# A helical minibinder against the Vibrio pilot lipoprotein GspS-beta

The starting design was a 70-residue, three-helix minibinder that laid its second helix across a largely hydrophobic surface of GspS-beta, a pilot lipoprotein of the Vibrio type II secretion system. All structures and binding outcomes here are computational estimates, and none has been measured.

Target sequence: MNKLLIALGLTTVLFGCSSSHSDQDEQLTLLAANRANIIQSKLPVKSGPLSIMRASSNGKIIELMMIYNETAPGAKPIQVILNHSIKQYCLQADTKANLDAGINYRIKMRNSRGQLMIDQLLTKATCKKSS

Starting binder sequence: SWMKDALKIAKELVKDKNPGLKDLIILILAFVGIQLLDDDDDDDDDDEKKKERKEIKKEYKELMKELFDN

Along helix 2, binder Leu24, Ile26, Leu27, Phe31 and Ile34 covered a surface that included target Ile39, Leu50, Ile52, Met66, Ile81 and Tyr89. On the same helix, Lys22, Asp23 and Asp38 formed salt bridges with target Asp94, Arg35 and Lys76, respectively. Helix 1 ran beside target Lys42, Val45 and Gly48, while the end of helix 3 rested on target Leu91 and Gln92. Each mutant was made from the best binder so far, called the baseline.

## 1. M64E

The substitution M64E left predicted binding essentially unchanged. Binder Met64, on helix 3, had only grazed target Gln88, and glutamate found no lasting partner. The nearby backbone hydrogen bond between binder Leu67 and target Gln92 was lost, along with some packing, at no evident cost. The starting design remained the baseline.

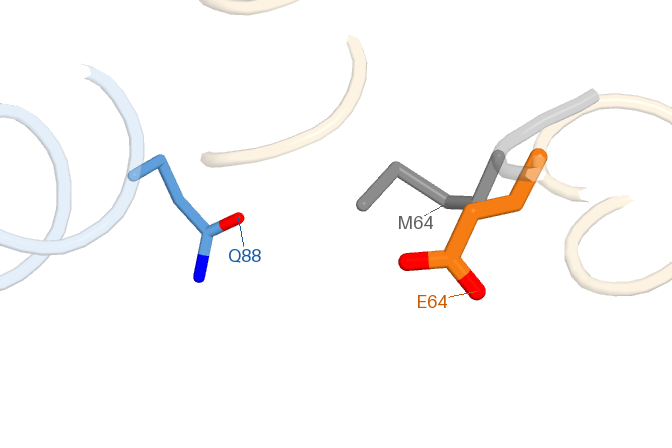
M64E beside target Gln88, with the old side chain in gray, the new one in orange and the target in blue. Throughout, dashed lines are the polar contacts of just the one model drawn; the text goes by what most predictions agree on, which may be fewer bonds.

## 2. L24K and M64V

Combining L24K with M64V gave a far poorer predicted binder, and both were dropped. The mutant could not be placed reliably on the target, so its contacts were unknown. Binder Leu24 had nestled among target Ile39, Leu43 and Ile52, whereas binder Met64 was peripheral. The cost of burying a charge among aliphatic side chains was the likelier cause, although the substitutions were not separated.

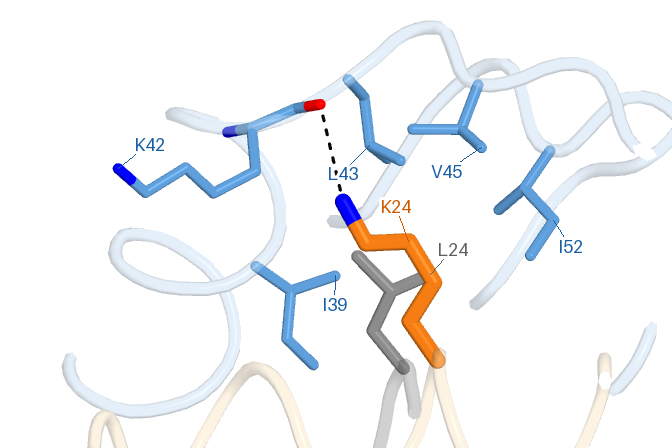
L24K with target Ile39, Lys42, Leu43, Val45 and Ile52.

## 3. M64Q

With M64Q, predicted binding stayed about the same, and the baseline was kept. A glancing contact with target Gln88 became an equally faint one with target Gln92. As with glutamate, this edge position seemed to contribute little.

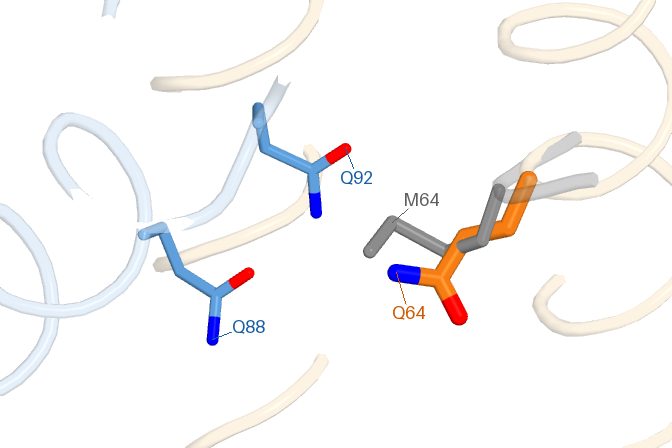
M64Q near target Gln88 and Gln92.

## 4. E62K

The charge reversal E62K made no appreciable difference to predicted affinity and was not retained. Neither glutamate nor lysine at this helix 3 position engaged the target consistently, which probably explained why the sign of the charge mattered so little.

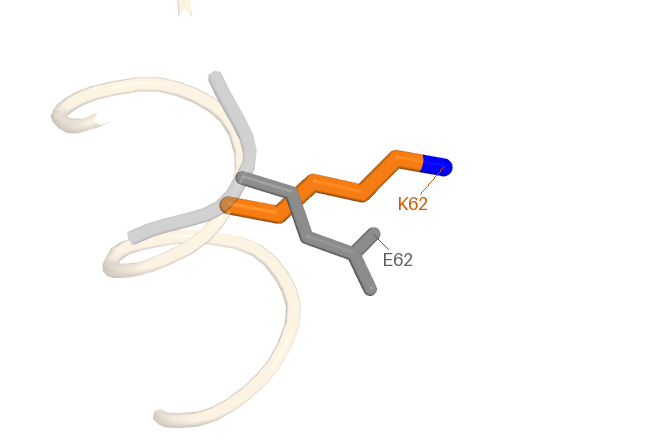
E62K, with no target residue near enough to draw.

## 5. A30H

A30H was expected to reduce affinity and was discarded. Binder Ala30, on helix 2, had sat against target Gln88, and histidine reached target Ser85 as well. Elsewhere, binder Lys22 lost its salt bridge to target Asp94, binder Asp23 came close to that same negative charge, and binder Ile34 left target Val80. The ring may have been too bulky for this close approach of helices, disturbing contacts on either side.

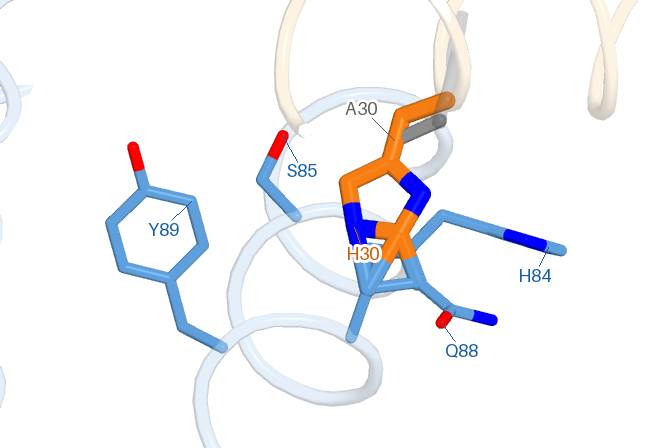
A30H against target His84, Ser85, Gln88 and Tyr89.

## 6. D23E

Lengthening the acidic side chain with D23E left predicted binding about level. Glutamate preserved the salt bridge to target Arg35 and the hydrogen bonds with target Tyr89 and Tyr105, while adding one to target Asn98. The site apparently accommodated either acid, but the richer network brought no predicted advantage, so the baseline kept Asp23.

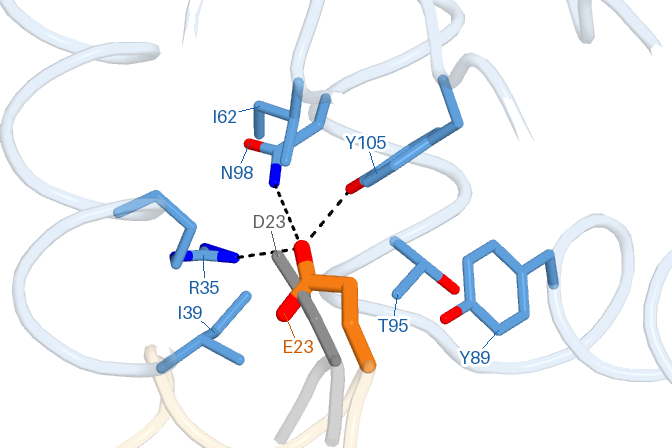
D23E among target Arg35, Ile39, Tyr89, Asn98 and Tyr105.

## 7. G20A

Predicted binding improved with G20A, which was carried into a new baseline. Binder Gly20, near the start of helix 2, had only skimmed target Arg35, Ile38 and Ile39. Alanine settled against Arg35 and Ile38, and binder Asp23 gained packing with target Tyr89. The methyl group plausibly filled a small gap, and alanine's greater helix propensity may also have steadied this turn.

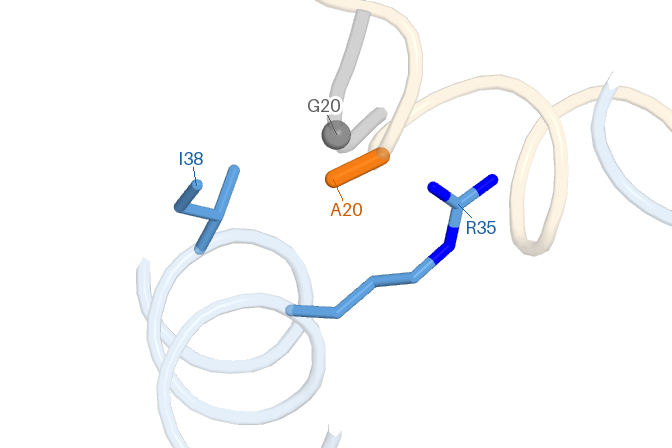
G20A next to target Arg35 and Ile38.

## 8. L13V and N18F

The double mutant L13V and N18F was a poorer predicted binder than the baseline, and neither substitution was kept. On helix 1, valine lost the contact that binder Leu13 had made with target Lys42. In the following loop, phenylalanine lay against target Ile38, as asparagine had. The salt bridge from binder Lys22 to target Asp94 also disappeared, as did some helix 2 packing. The shorter valine, the bulkier phenylalanine or both could have been responsible.

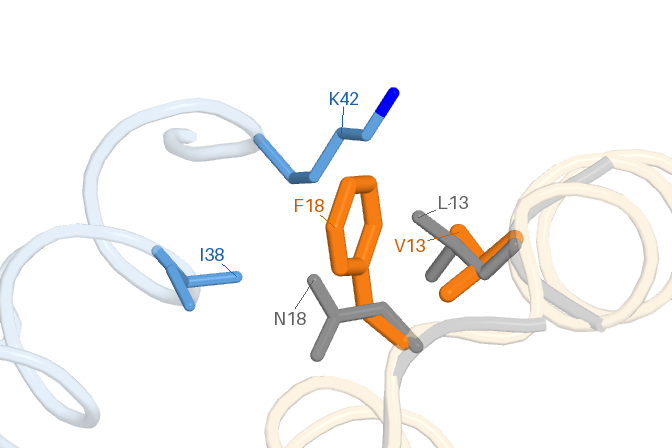
N18F and L13V with target Ile38 and Lys42.

## 9. L27F and G33Y

Together, L27F and G33Y were expected to enhance affinity, and both joined the baseline. In the middle of helix 2, binder Leu27 had touched target Ile52, Met66 and Tyr89. Phenylalanine gave up Ile52 but extended to target Leu64, Ser85, Ile107 and Met109. Binder Tyr33 leaned on target His84, where glycine had offered no stable contact. Fuller occupation of the hydrophobic pocket and new aromatic packing at its rim were both plausible contributors, and their shares could not be separated.

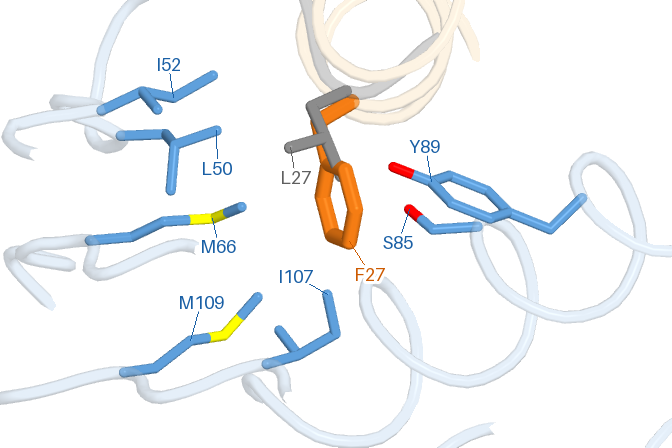
L27F among target Leu50, Ile52, Met66, Ser85, Tyr89, Ile107 and Met109.

## 10. F31L

F31L produced a better predicted binder and became the baseline. One turn along from binder Phe27, leucine kept the contacts with target Pro49, Leu50 and Ile81 and exchanged target Tyr68 for Ser47. Phe27 now reached target Leu50 too. A smaller hydrophobic side chain may have let the neighbouring ring seat more comfortably.

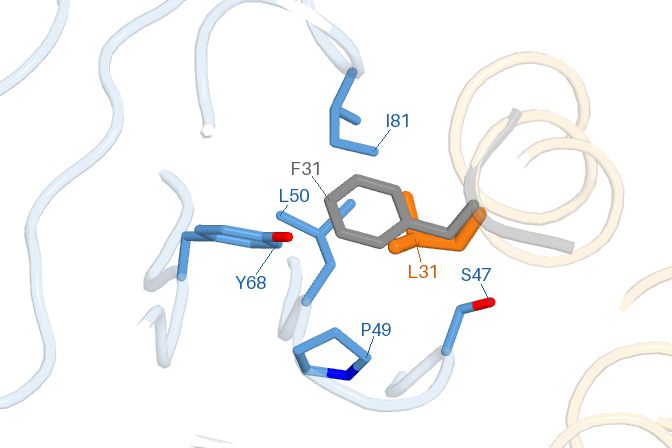
F31L with target Ser47, Pro49, Leu50, Tyr68 and Ile81.

## 11. D38A

Predicted binding was much the same after D38A, and the baseline stood. Binder Asp38, at the far end of helix 2, had formed a salt bridge with target Lys76, which alanine merely brushed. Ion pairs at an interface edge often gain little over interactions with water, and that may have applied here.

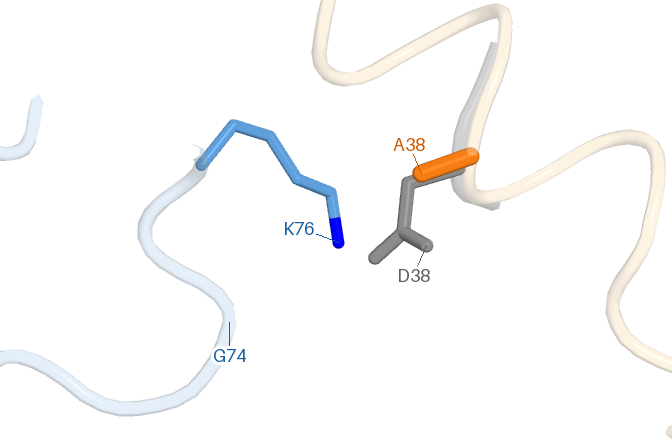
D38A near target Gly74 and Lys76.

## 12. L29F

L29F reduced predicted binding and was set aside. Although on helix 2, neither side chain held a persistent contact with the target, so direct contacts did not explain the result. Binder Trp2 and Ala6 came away from target Ser47, and binder Lys22 from target Gln92, suggesting that the larger ring might have altered how the binder's own helices fitted together.

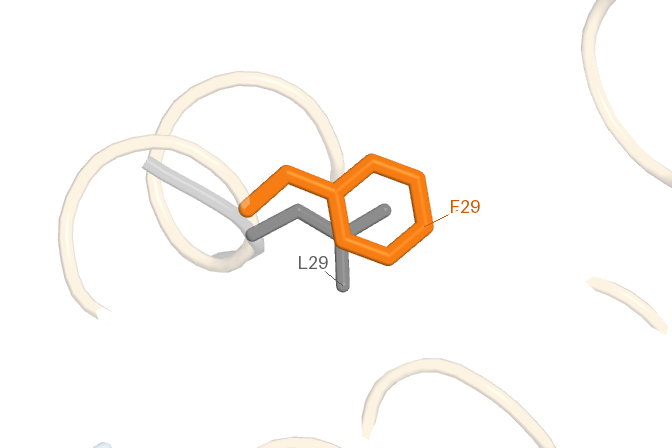
L29F, with no target residue within drawing distance.

## 13. L67R

The L67R mutant was a poorer predicted binder, so the baseline kept leucine. Near the end of helix 3, binder Leu67 had both lain against target Gln92 and made a backbone hydrogen bond with it. Arginine still hydrogen-bonded to Gln92 but lost the packing, and binder Trp2 and Ala6 again left target Ser47. Nonpolar contact here may have helped to seat the binder in a way that a flexible, charged side chain could not.

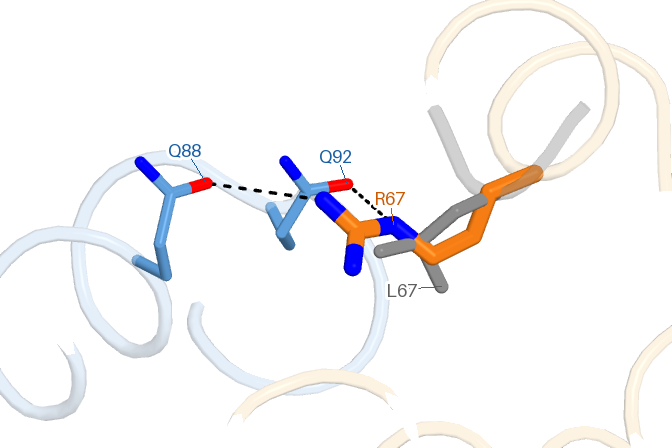
L67R beside target Gln88 and Gln92.

## 14. L24I

L24I had little effect on predicted affinity and was not adopted. Isoleucine stayed against target Ile39 and Ile52 and traded target Leu43 for Leu64. Set beside the earlier lysine-containing mutant, this suggested that the site cared more about hydrophobic character than about where the side chain branched.

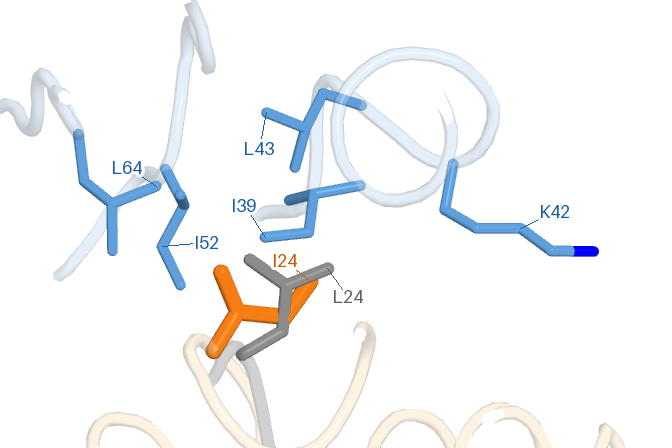
L24I with target Ile39, Lys42, Leu43, Ile52 and Leu64.

## 15. D44E

With D44E, predicted binding was effectively unchanged, as was the baseline. Binder residue 44 lay in the acidic loop between helices 2 and 3. The substitution conserved its charge, and neither version made a sustained contact with the target.

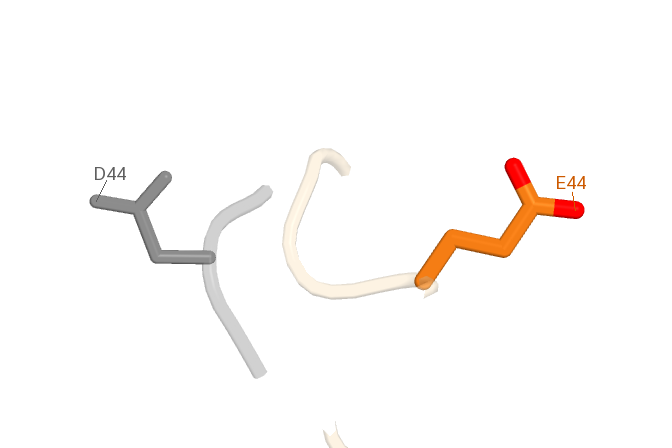
D44E, with the old binder superimposed on the new pose and no target residue close enough to show.

## 16. N18Q and A30S

Pairing N18Q with A30S gave a comparable predicted binder, and neither was carried forward. Binder Gln18 maintained the loop's contact with target Ile38. Binder Ala30 only brushed target His84 and Ser85 in this baseline, whereas serine sat against both and hydrogen-bonded to Ser85. Losses elsewhere, including the contact of binder Phe27 with target Met109, may have offset any gain.

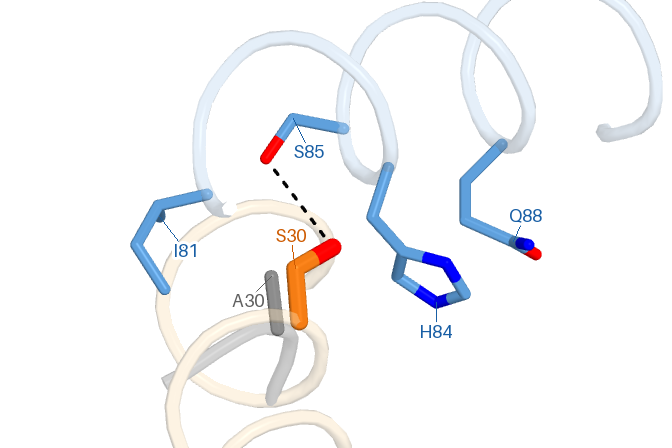
A30S facing target Ile81, His84, Ser85 and Gln88.

## 17. N18Q

On its own, N18Q left predicted binding about where it was, and the baseline did not change. Glutamine rested on target Ile38 just as asparagine had. This implied that A30S had also been roughly neutral in the preceding mutant, despite its hydrogen bond.

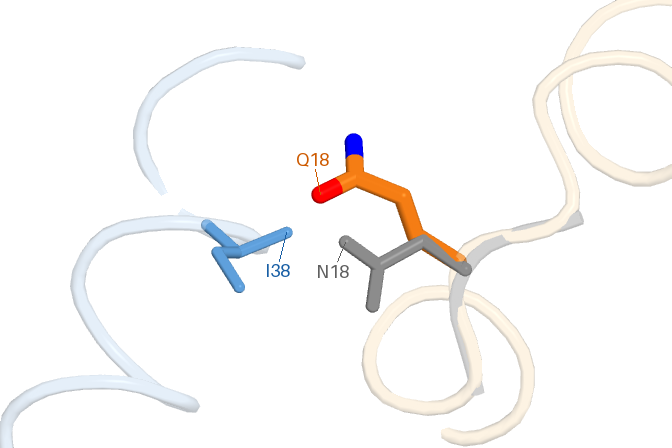
N18Q beside target Ile38.

## 18. I9T

I9T was expected neither to enhance nor to reduce affinity appreciably, and it was not kept. Binder Ile9, on helix 1, had packed against target Val45, which the smaller, polar threonine scarcely reached. Some other packing was lost, while binder Ala30 gained contact with target His84 and Ser85. Close contact with Val45 therefore seemed dispensable.

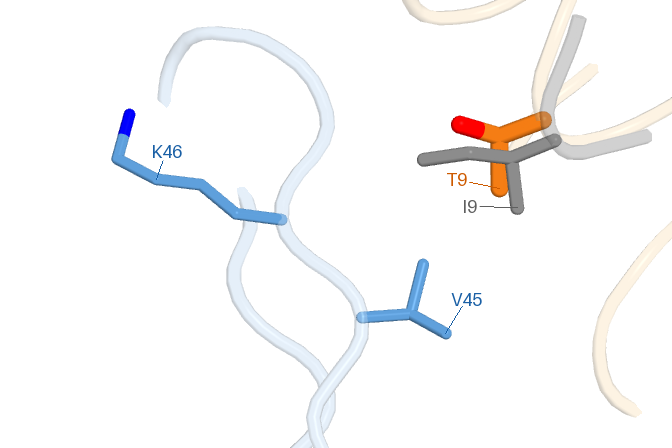
I9T near target Val45 and Lys46.

## The final design and what the target favors

The best design was mutant 10, which carried G20A, L27F, F31L and G33Y. It was a far better predicted binder than the starting design, and its interface was modelled with confidence.

Final binder sequence: SWMKDALKIAKELVKDKNPALKDLIIFILALVYIQLLDDDDDDDDDDEKKKERKEIKKEYKELMKELFDN

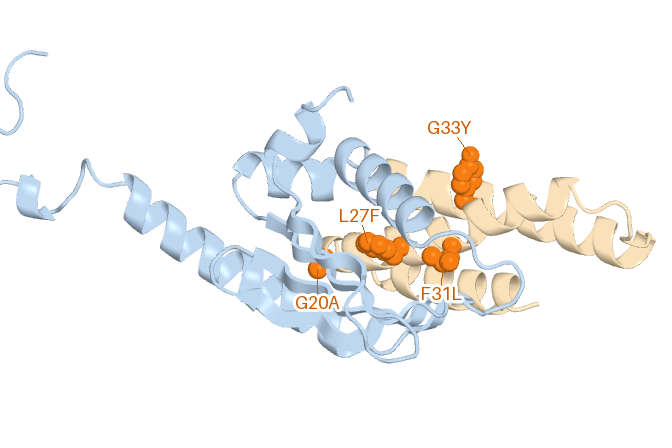
The final complex, with the target in pale blue, the binder in pale orange and the side chains that differ from the start as orange spheres.

The predictions favored an interface carried by helix 2, with each nonpolar side chain sized to its site. That meant alanine over glycine at binder position 20, against target Arg35 and Ile38, and leucine or isoleucine at binder position 24, against target Ile39 and Ile52. Binder Phe27, in the pocket around target Met66, and binder Tyr33, on target His84, were favored as a pair. With those in place, leucine was preferred to phenylalanine at binder position 31. Binder Ile26 and Ile34 completed this face but were never varied.

Around that core, either acid at binder position 23 suited target Arg35 and Tyr105. Binder position 30 accepted alanine or serine, and leucine was preferred to arginine at binder position 67, against target Gln92. The single substitutions at binder positions 9, 18, 38, 44, 62 and 64 made little predicted difference.

The predictions argued against histidine at binder position 30, phenylalanine at 29, the combination of L13V and N18F and, by inference from a double mutant, a buried charge at 24. Overall, they favored a close hydrophobic fit along helix 2, while extra hydrogen bonds brought no clear gain.